# Mutating a minibinder against an Asp23/Gls24 family protein

This site posed a mixed chemical problem: an exposed strand edge offering backbone hydrogen bonds, a hydrophobic patch beside it, and charged side chains at the rim. The target was an Asp23/Gls24 family envelope stress response protein from Streptosporangiaceae, possibly a single domain of it.

Target sequence: MPAKTPAHEIADRVRQCPDVEGLSGGPFGVVATYLPGETVPGVAIRDDEVEISIVAKAGRPLPEIAGEVREAIKELTGGRAVNIHIGGLK

Starting binder, 86 residues: MDKLLSVKFILKNGIIGTQFVFEAEDGEEWNLTLSEVPVTEENVKILLKQLDNLEDWVNNKDVSEKVKKIFKNARKKVEKIYKKLQ

This is the structural model for those sequences.
């Protein structure tokens, strides 16, 4: 496997958050990081923002789940704005 | 506890969704976007379920009456769209 990138580290932290079912690029597949030979779905690191796209587990209020995701990755954003997208529930 | 600052209903070019702006306890703003997706019965049902999940949270937190009203109106619009698609 290649050395761990910021996108991989962000994805790993997001997957560890409570009530995150998984990462998803959305219905258009546009939230992703493209690396040699692989794709990290649900994580996009742009010049001025980090976008995280997830499917959440039903139960807890979505703002609590999303806020925990932001907290888990905020030190990895390099001062970029954080956008959490929830496109589905399970 | 993060504070909800604003709510935006999205219906444009066949795309439906809702965006929420929060202020974290550390003072930074961040966004939560729900189901910014094509308008279909399945997708609108998911968005409506997501909004129902937030309803108790919005009504029980220190959220301005203006923001509460915008949220209620957004949910009504989504519900109306869902009923038309059935």
């Amino acid at each position: 496997m290649p050395a761990k990138t910021p996108a991989h580290e962000i994805a790993d932290r997001v997957r560890q958050c409570p009530d995150v079912e998984g990462l998803s690029g959305g219905p258009f597949g546009v939230v992703a990081t493209y690396l040699p030979g692989e794709t990290v779905p649900g994580v996009a690191i742009r010049d001025d923002e980090v976008e995280i796209s997830i499917v959440a587990k039903a139960g807890r209020p979505l703002p609590e789940i999303a806020g925990e995701v932001r907290e888990a990755i905020k030190e990895l954003t390099g001062g970029r704005a954080v956008n959490i997208h929830i496109g589905g529930l399970k | 506890m993060d504070k909800l600052l604003s709510v935006k209903f999205i219906l444009k070019n066949g795309i439906i969704g809702t965006q929420f702006v929060f202020e974290a306890e550390d003072g930074e703003e961040w966004n939560l976007t729900l189901s910014e997706v094509p308008v279909t019965e399945e997708n609108v049902k998911i968005l409506l379920k997501q909004l129902d999940n937030l309803e108790d949270w919005v009504n029980n937190k220190d959220v301005s009456e203006k923001v509460k009203k915008i949220f209620k109106n957004a949910r009504k619009k989504v519900e109306k769209i869902y009923k038309k698609l059935q």

The binder's third strand paired with target Val82 to Ile86, while its first helix lay against target Pro61, Leu62 and Pro63. Every structure and effect reported here came from computational prediction, not measurement. Each variant was compared with the parent sequence, meaning the best design up to that point. Mutated positions always belong to the binder.

## Isoleucine in place of Thr33, glutamine in place of Val37

Thr33 paired with the target strand and rested on its His85; loop residue Val37 touched target Pro27. This variant was a better predicted binder and became the parent sequence. Ile33 kept the pairing and also packed against target Asn83, while Gln37 stayed on Pro27. Isoleucine's larger nonpolar surface may have helped, but neither mutation was tested alone.

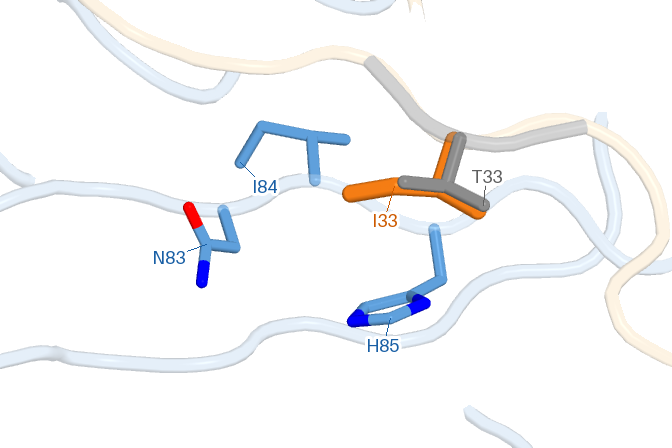
Isoleucine (orange) in place of binder Thr33 (gray), with target Asn83, Ile84 and His85 (blue). Here and below, any dashes link polar atoms that lie close in one sampled model; the description keeps to bonds found in a majority of the models.

## Aspartate in place of Glu25

Loop residue Glu25 had no lasting target contact. Predicted affinity was essentially unchanged, and the parent stayed. Aspartate kept the charge and likewise lay clear of the target.

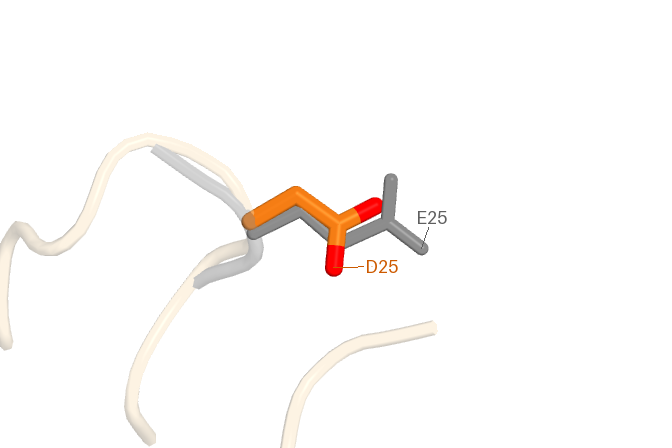
Aspartate in place of binder Glu25, with no target residue nearby.

## Methionine in place of Gln50

Gln50, in the first helix, touched target Leu62 and Leu89 and hydrogen-bonded to the backbone of target Ile86. The mutation was expected to enhance affinity and was carried forward. Methionine gave up that bond but packed against target Leu62, Ile86, Gly88 and Leu89. A flexible nonpolar chain probably suited these greasy surroundings better than an amide.

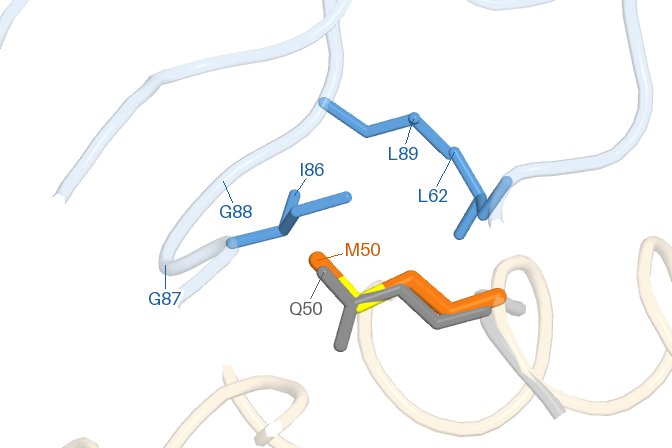
Methionine in place of binder Gln50, with target Leu62 and Ile86 to Leu89.

## Aspartate in place of Glu28, threonine in place of Ile33, leucine in place of Glu36

Along the third strand, Glu28 formed a salt bridge with target Arg70, Ile33 lay on target His85, and Glu36 grazed target Pro27 and His85. The variant was predicted to bind about equally well and was not kept. Asp28 preserved the bridge, and Thr33 and Leu36 both touched His85, suggesting that isoleucine was not essential at 33.

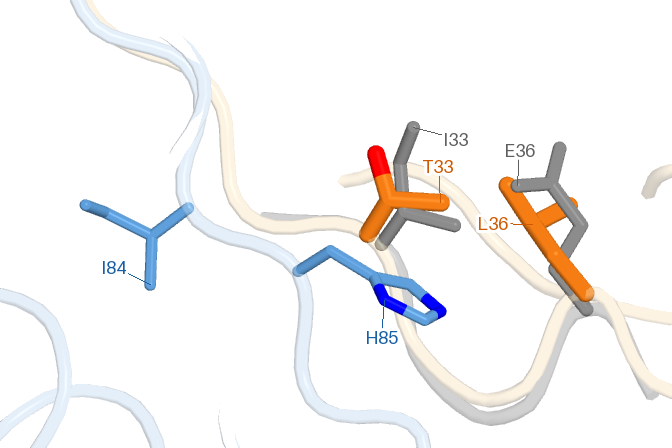
Threonine in place of binder Ile33 and leucine in place of Glu36, with target Ile84 and His85.

## Serine in place of Asn31, leucine in place of Ser35

Asn31 hydrogen-bonded to target Asn83 and Ile84, and Ser35 to target His85 and Ile86. Expected affinity held level, so the parent remained. Both replacements retained these bonds, most of which used the binder's backbone and so probably depended little on the side chain.

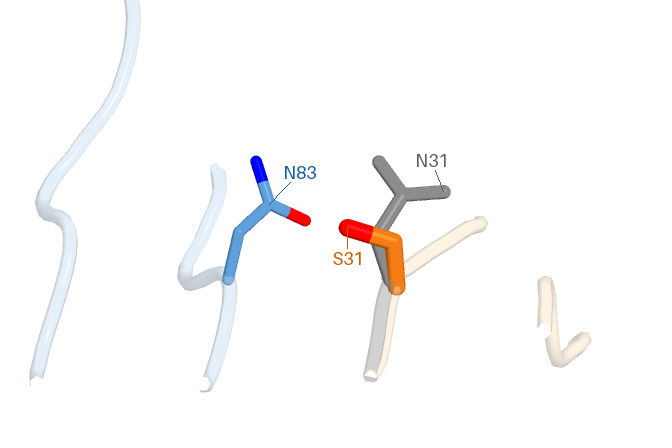
Serine in place of binder Asn31, with target Asn83.

## Alanine in place of Gln37, leucine in place of Met50

Gln37 hydrogen-bonded to the backbone of target Gly87, and Met50 sat among target Leu62, Ile86, Gly88 and Leu89. This was a comparable predicted binder and was set aside. Ala37 lost the bond, apparently at little cost. Leu50 reached the same residues as methionine, consistent with a general preference for nonpolar bulk there.

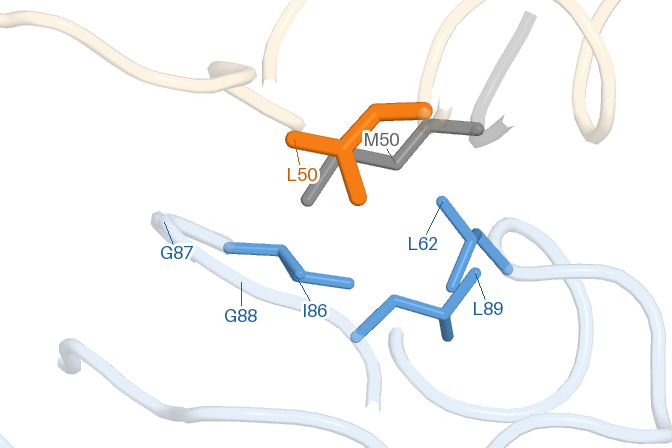
Leucine in place of binder Met50, with target Leu62 and Ile86 to Leu89.

## Methionine in place of Phe22, phenylalanine in place of Leu32

Phe22, on the second strand, touched target Pro63; Leu32 nestled against target Ala66, Ile84 and Ile86. The pair was predicted to bind worse and was dropped. Met22 lost steady contact, while Phe32 gained Pro63 but lost Ile86. Either removing the ring at 22 or crowding one in at 32 could have been responsible.

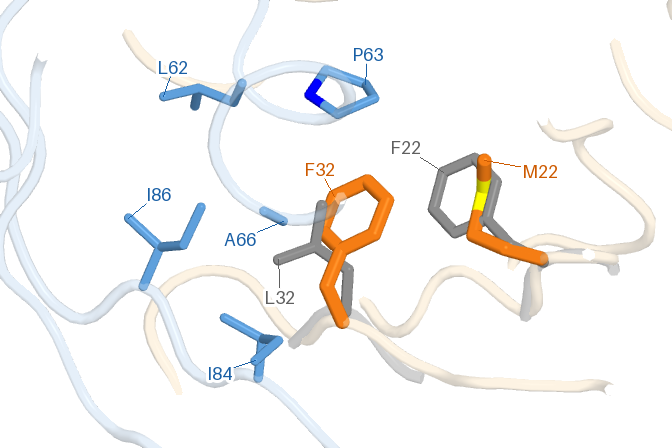
Phenylalanine in place of binder Leu32 and methionine in place of Phe22, with target Pro63, Ala66, Ile84 and Ile86.

## Aspartate in place of Leu32, leucine in place of Ile33, isoleucine in place of Leu34

Leu32 and Leu34 covered the target's hydrophobic patch, including Ile86, while Ile33 faced target His85. These mutations were expected to reduce affinity sharply and were discarded. Strand pairing survived at 33, but Leu33 left His85, and Asp32 and Ile34 only brushed the patch. Burying a carboxylate among nonpolar groups was the likeliest cost, though it was not isolated.

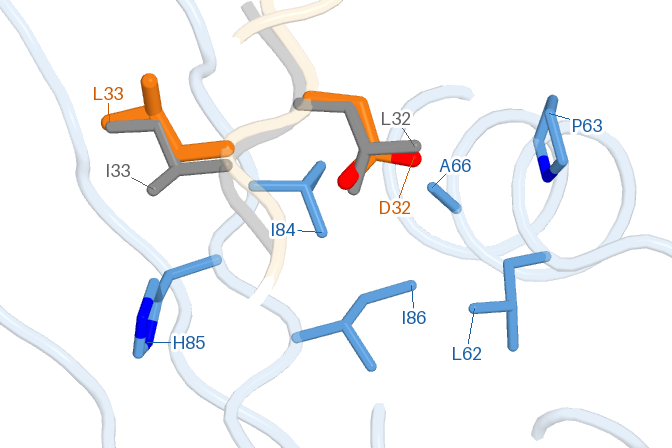
Aspartate in place of binder Leu32 and leucine in place of Ile33, with target Leu62, Ala66 and Ile84 to Ile86.

## Threonine in place of Ile46

Ile46, in the first helix, only skimmed target Leu89. Predicted binding hardly moved, and the parent was retained. Threonine packed against Leu89, a contact probably too peripheral to matter.

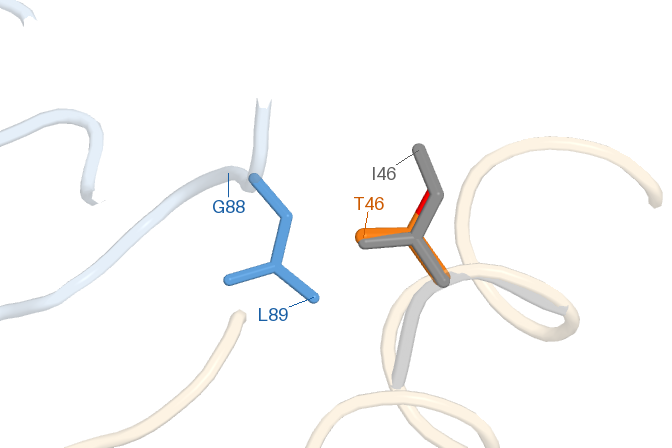
Threonine in place of binder Ile46, with target Gly88 and Leu89.

## Glycine in place of Asn13

Asn13 occupied a loop without stable target contacts. The variant was predicted to bind much like the parent, which stayed. Glycine made no contact either.

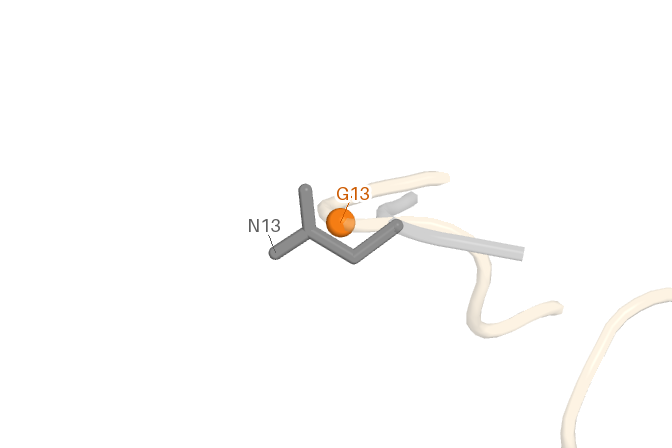
Glycine in place of binder Asn13, with no target residue nearby.

## Serine in place of Asp26, tyrosine in place of Leu32, glutamine in place of Leu34

Loop residue Asp26 formed a salt bridge with target Lys74. Leu32 touched target Ala66, Ile84 and Ile86, and Leu34 met target Leu62 and Ile86. This was a much poorer predicted binder and went no further. Ser26 lost the bridge, Tyr32 reached target Leu62 and Pro63 but left Ile84, and Gln34 made only glancing contact. Polar groups in the patch and the missing charge may both have hurt.

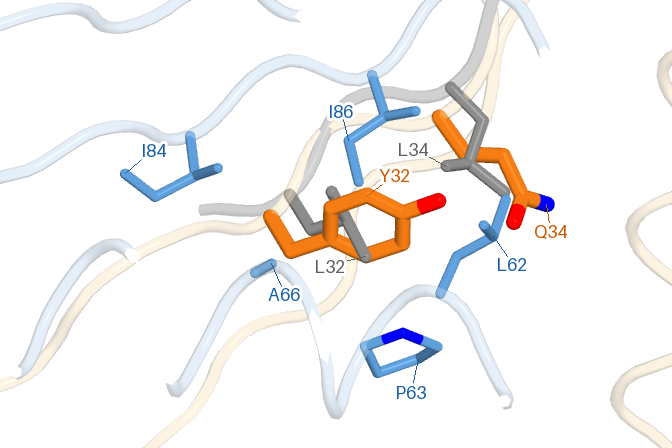
Tyrosine in place of binder Leu32 and glutamine in place of Leu34, with target Leu62, Pro63, Ala66 and Ile86.

## Isoleucine in place of Leu32, valine in place of Leu54

Leu32 lay in the hydrophobic patch, and helix residue Leu54 touched target Leu62 and Pro63. Expected affinity was similar, leaving the parent unchanged. Ile32 packed against target Pro63, Ala66 and Ile86, and Val54 kept leucine's partners. Aliphatic swaps seemed tolerable here.

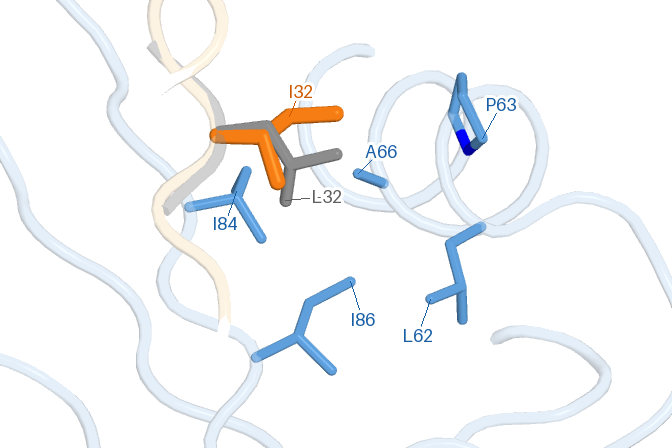
Isoleucine in place of binder Leu32, with target Pro63, Ala66 and Ile86.

## Aspartate in place of Ser35, threonine in place of Ile46, tyrosine in place of Trp57

Ser35 bonded through its backbone to target His85 and Ile86, Ile46 skimmed target Leu89, and helix residue Trp57 covered target Pro61 and Pro63. The variant was predicted to bind better and became the parent sequence. Asp35 hydrogen-bonded to His85 through its side chain and touched target Pro27, Tyr57 kept both prolines, and Thr46 stayed marginal. Since Thr46 alone had been neutral, the carboxylate meeting histidine was a plausible cause, though Tyr57 may have contributed.

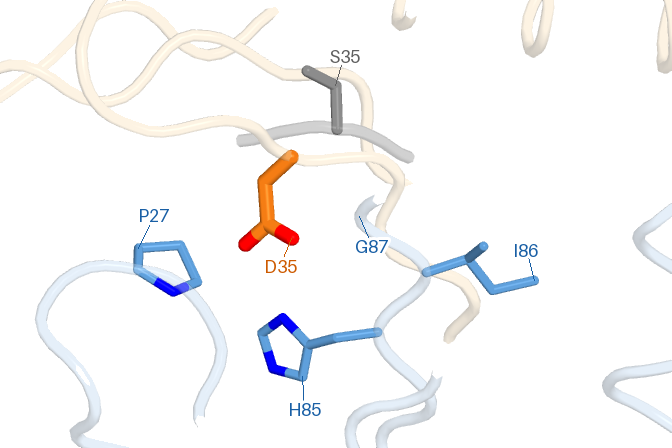
Aspartate in place of binder Ser35, with target Pro27, His85, Ile86 and Gly87.

## Aspartate in place of Glu28, tyrosine in place of Ile33, leucine in place of Thr46

Glu28 bridged to target Arg70, Ile33 rested on target Asn83 and His85, and Thr46 grazed target Gly87 to Leu89. The combination was expected to reduce affinity and was not adopted. Asp28 kept the bridge and Leu46 remained peripheral. Tyr33 held His85 but not Asn83, a contact the tolerated threonine had also lacked, so the contacts gave no clear explanation.

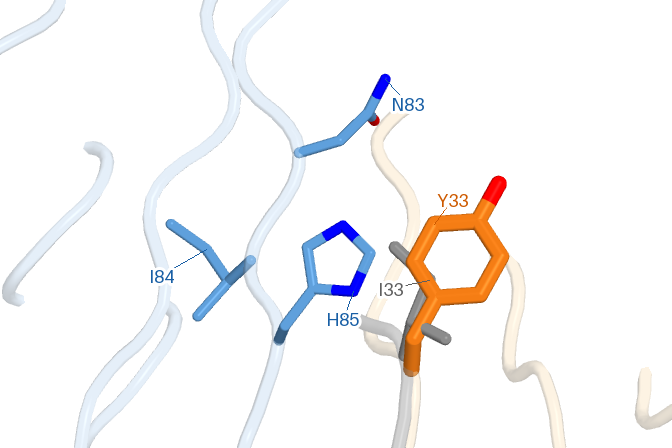
Tyrosine in place of binder Ile33, with target Asn83, Ile84 and His85.

## Isoleucine in place of Ala24

Ala24, on the second strand, made faint contact with target Arg70. The variant was predicted to bind far worse and was rejected. Isoleucine pressed against Arg70, whose salt bridge with binder Asp26 disappeared. Earlier designs had tolerated losing that bridge, so crowding by the branched side chain was probably the larger problem.

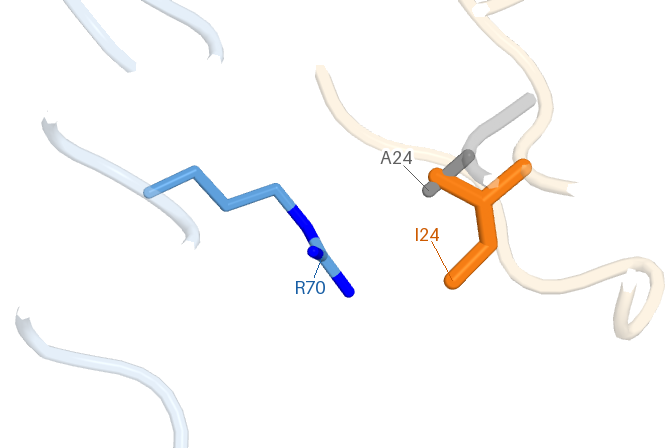
Isoleucine in place of binder Ala24, with target Arg70.

## Alanine in place of Glu28, isoleucine in place of Leu32, methionine in place of Tyr57

Glu28 paired with target Arg70, Leu32 touched target Pro63 and Ile86, and Tyr57 covered target Pro61 and Pro63. The result was a poorer predicted binder, so the parent stood. Ile32 added target Ala66, but Arg70 lost its bridges to binder positions 26 and 28, and Met57 missed Pro61. As Ile32 had been tolerated before, the lost charge or ring was the likelier cause.

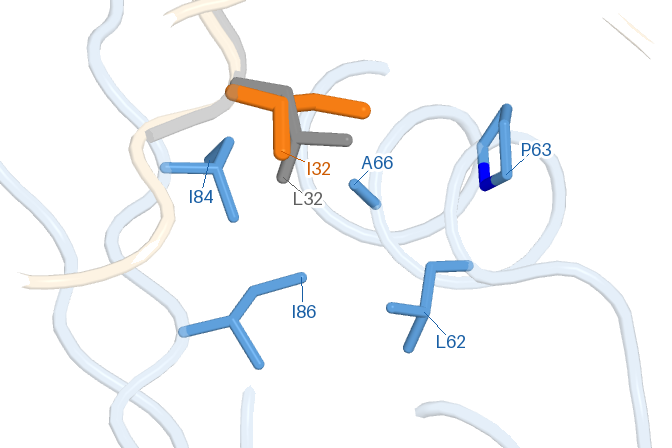
Isoleucine in place of binder Leu32, with target Pro63, Ala66 and Ile86.

## What the predictions favored

The best design carried Ile33, Asp35, Gln37, Thr46, Met50 and Tyr57. It was a far better predicted binder than the start, with a confidently modelled interface.

Final binder: MDKLLSVKFILKNGIIGTQFVFEAEDGEEWNLILDEQPVTEENVKTLLKMLDNLEDYVNNKDVSEKVKKIFKNARKKVEKIYKKLQ

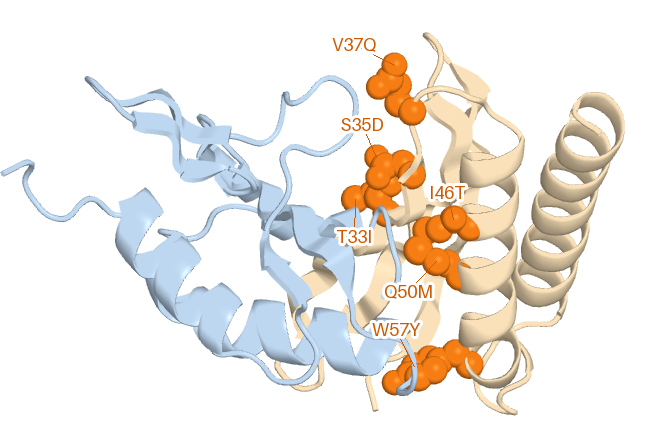
The final complex, with the target pale blue, the binder pale orange and the changed side chains as orange spheres.

The predicted interface rested on binder positions 31, 33 and 35 pairing with the target's strand edge. Beside it, the predictions favored aliphatic residues at binder 32, 34, 50 and 54 over target Leu62, Pro63 and Ile86, with the clearest evidence for methionine at 50. Binder Trp30, never varied, covered target Ala66 and Arg70.

Combined mutations gave weaker support for binder rings at 22 and 57 against the target prolines, aspartate at 35 beside target His85, and acids at 26 and 28 facing target Lys74 and Arg70. Binder position 24 appeared to need a small residue. The predictions argued against bulk there and, less directly, against charged or aromatic residues at 32, polar ones at 34 and tyrosine at 33.